# Side-chain replacements in a nanobody against a Streptomyces acetyltransferase

The target is a Streptomyces acetyltransferase, or possibly one domain of it: MEVRVGYPKIRRITAGDTLRILCGDEALTHRVSAVKEYDSFTALLDAEDPAAIGGMDMTRDELVAAIREIYPPEKEALGVFALHLAPTRAVG

The binder starts as this nanobody (VHH): QVQLQESGGGLVQPGGSLRLSCAASGTISSIPGLGWYRQAPGKERELVASILFNFFLDYAESVEGRFTISRDNVKNTLYLQMNSLKPEDTAMYYCRDFFYGSWGQGTQVTVSS

Backbone model:
Amino acid sequence: MEVRVGYPKIRRITAGDTLRILCGDEALTHRVSAVKEYDSFTALLDAEDPAAIGGMDMTRDELVAAIREIYPPEKEALGVFALHLAPTRAVG
Amino acid sequence: QVQLQESGGGLVQPGGSLRLSCAASGTISSIPGLGWYRQAPGKERELVASILFNFFLDYAESVEGRFTISRDNVKNTLYLQMNSLKPEDTAMYYCRDFFYGSWGQGTQVTVSS
Repeated sequence: MEVRVGYPKIRRITAGDTLRILCGDEALTHRVSAVKEYDSFTALLDAEDPAAIGGMDMTRDELVAAIREIYPPEKEALGVFALHLAPTRAVG
Repeated sequence: QVQLQESGGGLVQPGGSLRLSCAASGTISSIPGLGWYRQAPGKERELVASILFNFFLDYAESVEGRFTISRDNVKNTLYLQMNSLKPEDTAMYYCRDFFYGSWGQGTQVTVSS
């Protein structure tokens, strides 16, 4: 899963789209299986599987604090998008 | 708690590419959030790109689609791939640990015809 704020380019992403994800020296293609929009990061954290988000060794409060260091309220107000991804075979 | 050192800056023509690296002296996988900032002469330091774990990504609107942040926990390195460089990208680039507030020393990027 990848989480982004709702800039115009992000808001145009739909299920079935493909994304190239940079993993070290390789670009891997992933298919968007779902796009879920939330009003806030806390709403996303309430709805999404903790294992899909990462930070399994952190409390919810610590994770929220880390998010707040990166995303000021102005960015959160754009909307919070969970991009659910399915890996595809390399090279297409 | 982590020492950060940037490299990969240089002089490049408009339209060119550079890849910045930020080497960490501890395990970078233990730092929840990392990012790249830049500061041009006479301007305030601004956030360019940030990553929390490998899932929460953000980019300044001026670099969206041109720059890619990534991290490699095996190499203990944070990266910024910069493509389609413009003169306005000229700045000192710093990596930052958002959790402990550590900064690197910076690496200069100059885009000039």

The site combines a strand, including target E2, V3 and R4, with a largely hydrophobic patch around target F41, I53, M58, I67 and I70. The nanobody's CDR2 loop makes backbone hydrogen bonds to the strand and rests its side chains on the patch, with CDR1 and CDR3 alongside.

Residues are numbered sequentially along each chain, not by an antibody scheme. All structures and binding effects here are computed, and none has been measured. Each design builds on the current lead, the best design so far.

## L57→W / Y59→I

Binder L57 touches target E2 and makes backbone hydrogen bonds to target V3 and Y71, while binder Y59 lies against target R4. What happens when these CDR2 residues become tryptophan and isoleucine?

Computed binding goes down, and the starting design remains the current lead. No reliable pose emerges, so contacts cannot explain the loss.

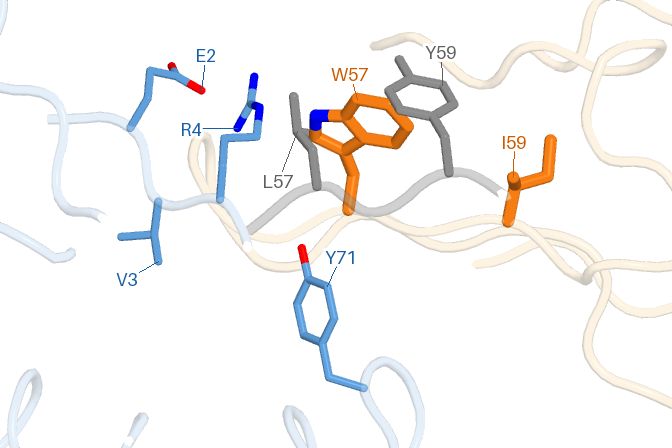
L57→W / Y59→I, with old side chains in gray, new ones in orange, and target E2, V3, R4 and Y71 in blue. Here and below, any dashes link polar atoms that lie close in one sampled model; the text follows the consensus of the predictions, so the two can differ.

## L52→S / F55→R

In CDR2, L52 contacts target A66, I67 and I70, and F55 covers target I53 and G54. How do polar residues fare here?

The design is predicted to bind worse. Its placement is uncertain, but a small hydroxyl and a charge plausibly suit this nonpolar surface poorly.

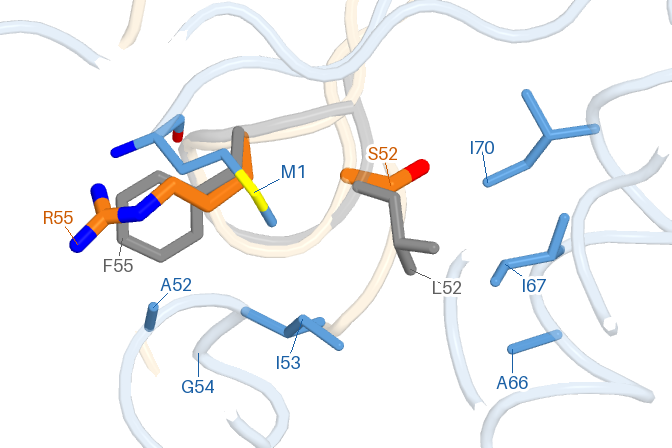
L52→S / F55→R near target I53, G54, A66, I67 and I70.

## F53→Y / L57→V

Binder F53, in CDR2, meets target G54, G55, M58 and L63, while binder L57 adjoins target E2. What follows from adding a hydroxyl to the first and shortening the second?

This pair is inferior by the score. With no dependable pose, neither replacement can be singled out.

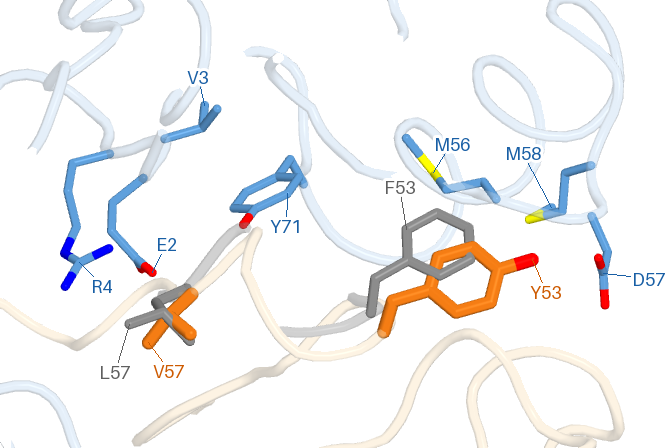
F53→Y / L57→V with target E2, V3, R4 and M58.

## F55→V

Besides covering target I53 and G54, binder F55 pairs its backbone with target V3. What does a smaller hydrophobic residue do here?

Computed binding goes up sharply, making this the current lead. V55 keeps the backbone bond and nestles against target V3 and I53. Valine branches at its β-carbon and favors extended backbones, so it probably suits the strand pairing while fitting more neatly than a ring.

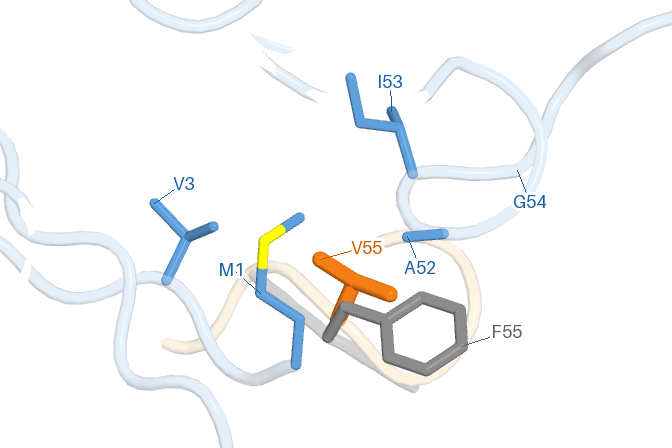
F55→V among target M1, V3, I53 and G54.

## S50→Q / D58→E

In CDR2, S50 touches target I70. Binder D58 forms a salt bridge with target K75, hydrogen-bonds to target Y7 and contacts target Y71. Does lengthening both matter?

Predicted binding is about level, so neither is kept. Q50 still meets target I70, while E58 retains both polar links and adds a salt bridge to target R4. The cost of ordering longer side chains may offset that gain.

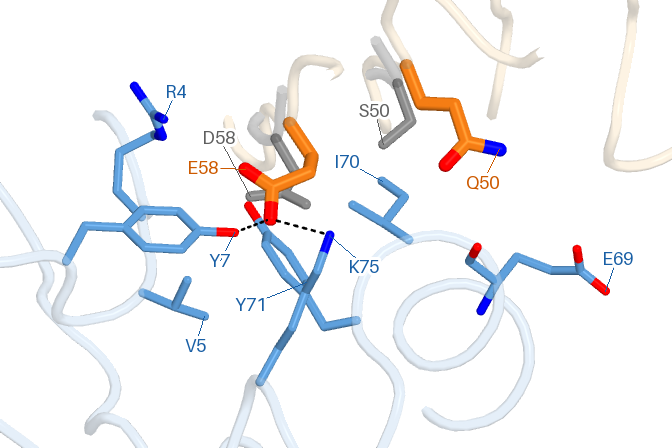
S50→Q / D58→E with target R4, Y7, I70, Y71 and K75.

## L57→F

Binder L57 rests against target E2. How does an aromatic ring compare?

The modelled interface is about as good, and leucine stays. F57 makes the same contacts, as might be expected where the hydrogen bonds come from the backbone.

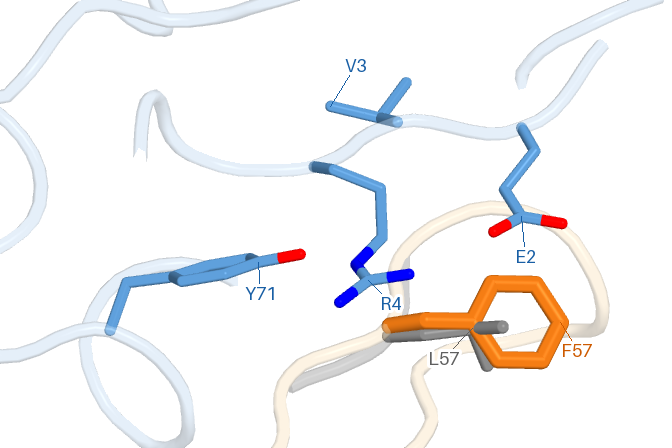
L57→F beside target E2, V3, R4 and Y71.

## L57→W

What if the same leucine beside target E2 becomes tryptophan, this time alone?

The result is expected to be a weaker binder. W57 keeps the backbone bonds and reaches target R4, but binder F56 loses target L44 and binder D58 loses its hydrogen bond to target Y7. The bulky indole may nudge its neighbors out of position.

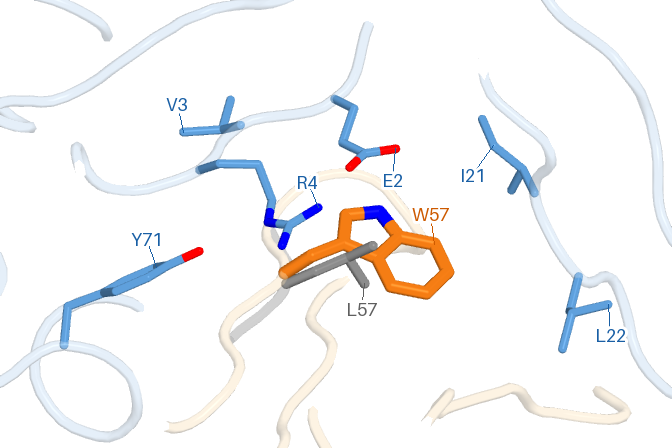
L57→W with target E2, V3, R4, L22 and Y71.

## D58→V

Binder D58 makes polar links to target K75 and Y7. What is the effect of a nonpolar residue there?

The modelled interface deteriorates. V58 touches target I70 and Y71 but can form neither link. New contacts elsewhere, including a backbone hydrogen bond from binder Y59 to target Y7, apparently do not make up for the carboxylate.

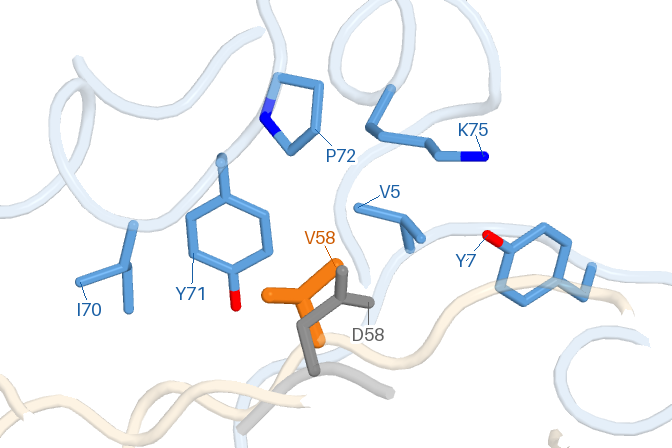
D58→V near target Y7, I70, Y71 and K75.

## S50→N / F56→Y

Binder S50 borders target I70, and F56, also in CDR2, sits among target V3, F41, L44, I53, I67 and Y71. How does the site respond to asparagine and tyrosine?

Computed binding goes down steeply. The pose shifts, and although N50 still touches target I70, Y56 keeps only target V3 and I53, hydrogen-bonding to the latter's backbone. A hydroxyl entering a hydrophobic pocket is the likely trouble, though the pair does not isolate it.

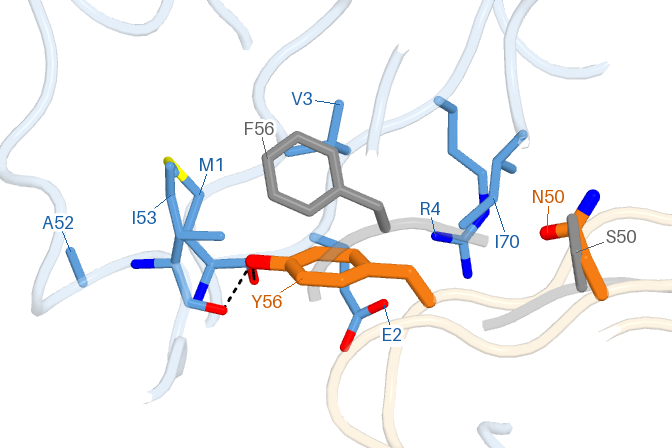
S50→N / F56→Y with target V3, A52, I53 and I70.

## F53→G / L57→I

Binder F53 spans target G54, G55, M58 and L63, and binder L57 flanks target E2. What comes of removing the first side chain and moving the branch in the second?

The design is inferior by the score. G53 only grazes target M56, I57 adds target R4, and binder F56 loses target L44 and Y71. Lost ring packing is a plausible cause, but either replacement could contribute.

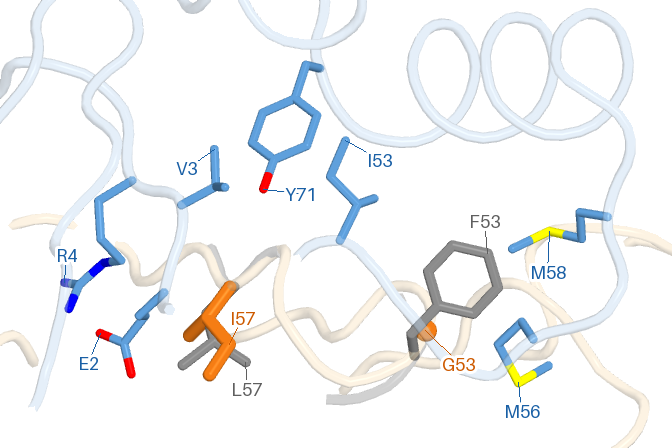
F53→G / L57→I with target E2, R4, I53, M56 and M58.

## F99→I

In the current lead, F99 of CDR3 only brushes target M58. Does isoleucine change anything?

Computed binding hardly moves, and the replacement is not kept. I99 finds no lasting target contact, suggesting that this position contributes little in this pose.

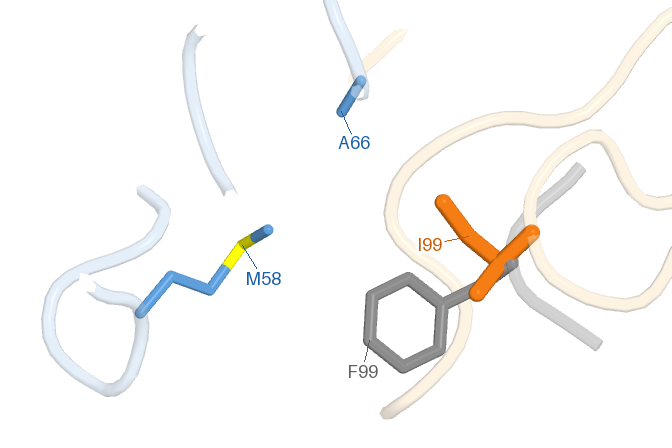
F99→I near target M58 and A66.

## P32→I / L52→I

P32 in CDR1 lies on target M58, and binder L52 on target A66, I67 and I70. How does isoleucine serve at both positions?

This nanobody is predicted to bind worse. Both residues keep their partners, so the contacts offer no explanation. Losing proline's rigidity might loosen CDR1.

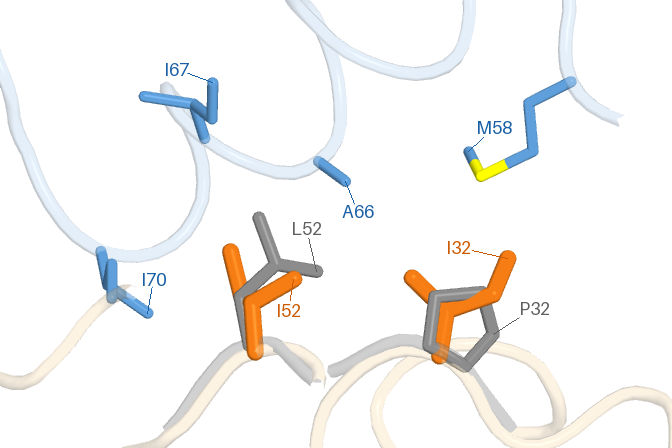
P32→I / L52→I against target M58, A66, I67 and I70.

## L52→I / F99→L

Binder L52 contacts target A66, I67 and I70, while binder F99 skims target M58. What happens with isoleucine at 52 and leucine at 99?

The modelled interface improves, and both join V55 in the current lead. I52 trades target A66 for Y71, binder F53 gains target I53, and L99 has no stable contact. Repacking around CDR2 may be responsible, but I52 also appears in the previous design, so neither replacement earns sole credit.

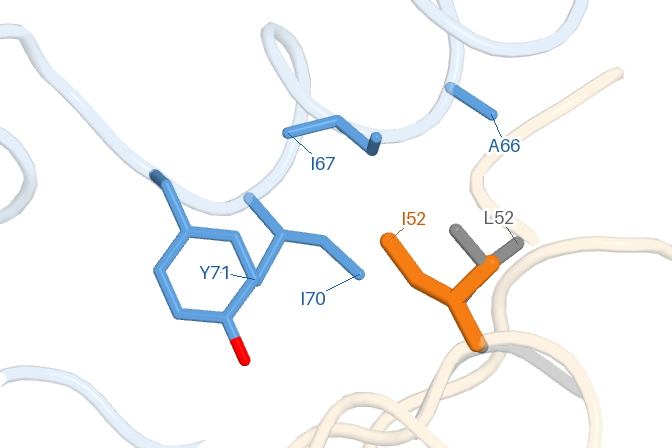
L52→I with target A66, I67, I70 and Y71.

## L57→I

Binder L57 now touches target E2 and makes backbone hydrogen bonds to target V3, R4 and Y71. What does isoleucine do on its own?

Computed binding goes down, so the current lead stands. I57 preserves all these contacts and also leans on target R4, leaving the cause unclear.

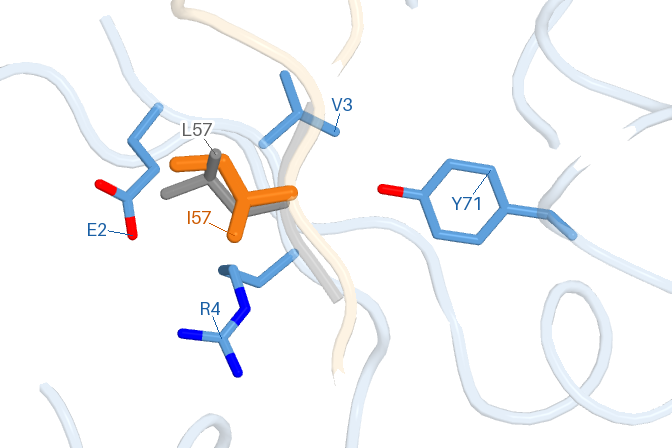
L57→I beside target E2, V3, R4 and Y71.

## F53→N

Binder F53 covers target I53, G54, G55, M58 and L63. How does a small amide compare?

A weaker binder is expected, and phenylalanine stays. N53 scarcely reaches those residues, and binder D58 loses its packing against target K75. Asparagine is probably too short and polar for this patch.

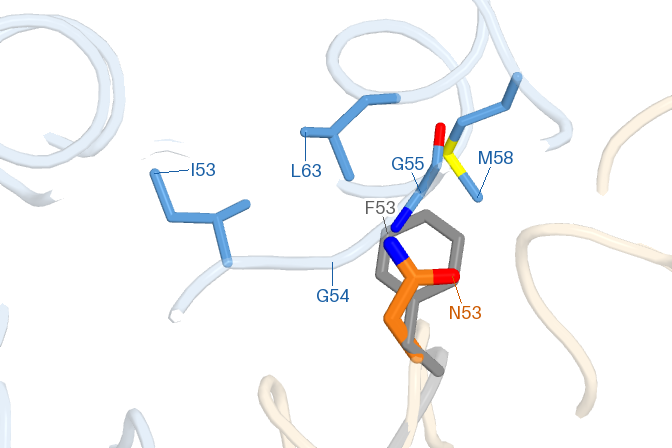
F53→N over target I53, G54, G55, M58 and L63.

## G33→A / L57→I

G33 in CDR1 has only a glancing contact with target I70, while binder L57 runs along target E2, V3 and R4. What results from alanine and isoleucine together?

The pair is superior by the score and becomes the current lead. A33 meets target M58, binder S30 and P32 engage target D57, and framework Y37 hydrogen-bonds to target E69. In exchange, binder I57 loses the bond to target Y71, and binder I52 and F53 shed some packing. Since L57→I alone lowers predicted binding on the same lead, G33→A probably drives the gain, perhaps by reseating CDR1, though the two may cooperate.

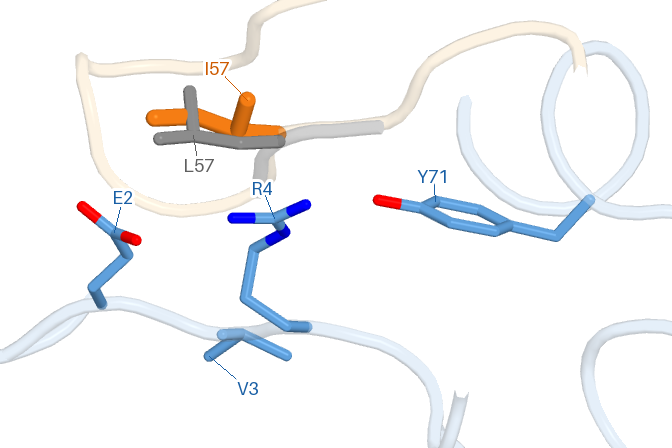
L57→I with target E2, V3, R4 and Y71.

## The final design and what the target wants

The best design overall carries G33→A / L52→I / F55→V / L57→I / F99→L: QVQLQESGGGLVQPGGSLRLSCAASGTISSIPALGWYRQAPGKERELVASIIFNVFIDYAESVEGRFTISRDNVKNTLYLQMNSLKPEDTAMYYCRDFLYGSWGQGTQVTVSS

It is predicted to bind far better than the starting nanobody, and its interface is modelled with confidence.

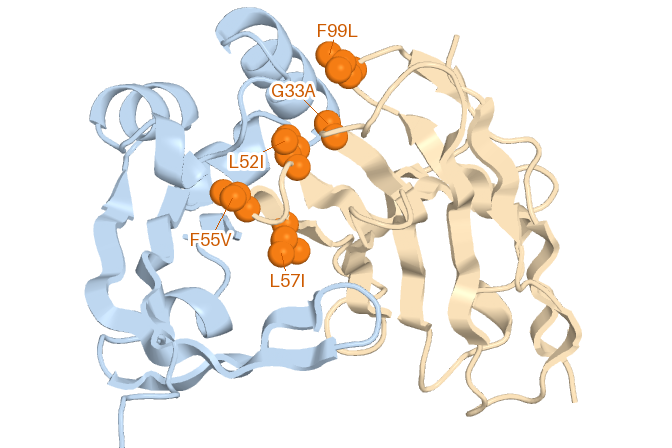
The final complex, with the target in pale blue, the binder in pale orange and side chains that differ from the start as orange spheres.

The predictions favor a hydrophobic CDR2 whose backbone pairs with target V3 through binder positions 55 and 57. Compact valine at 55 gives the clearest single gain. At 57, leucine and phenylalanine are comparable, tryptophan is unfavorable, and isoleucine features in a gain only alongside A33. Phenylalanine is favored at binder 53, over target I53 and M58, and at binder 56, in the pocket by target F41 and I67. Binder 52 appears to suit an aliphatic side chain against target I70.

Around this core, the models favor an acidic residue at binder 58, facing target K75 and Y7, and binder P32 and A33 against target M58. In the final model, CDR3 adds F98 on target A66, E69 and I70, and L99 on target M58 and E62. Binder R19, E64 and R96 form salt bridges with target D25, R4 and E69 respectively, although no replacement tests these.

The predictions argue against shrinking binder 53 or removing the charge at binder 58. Less firmly, because the evidence comes from paired replacements, they also discourage polar groups at binder 52, 55 and 56.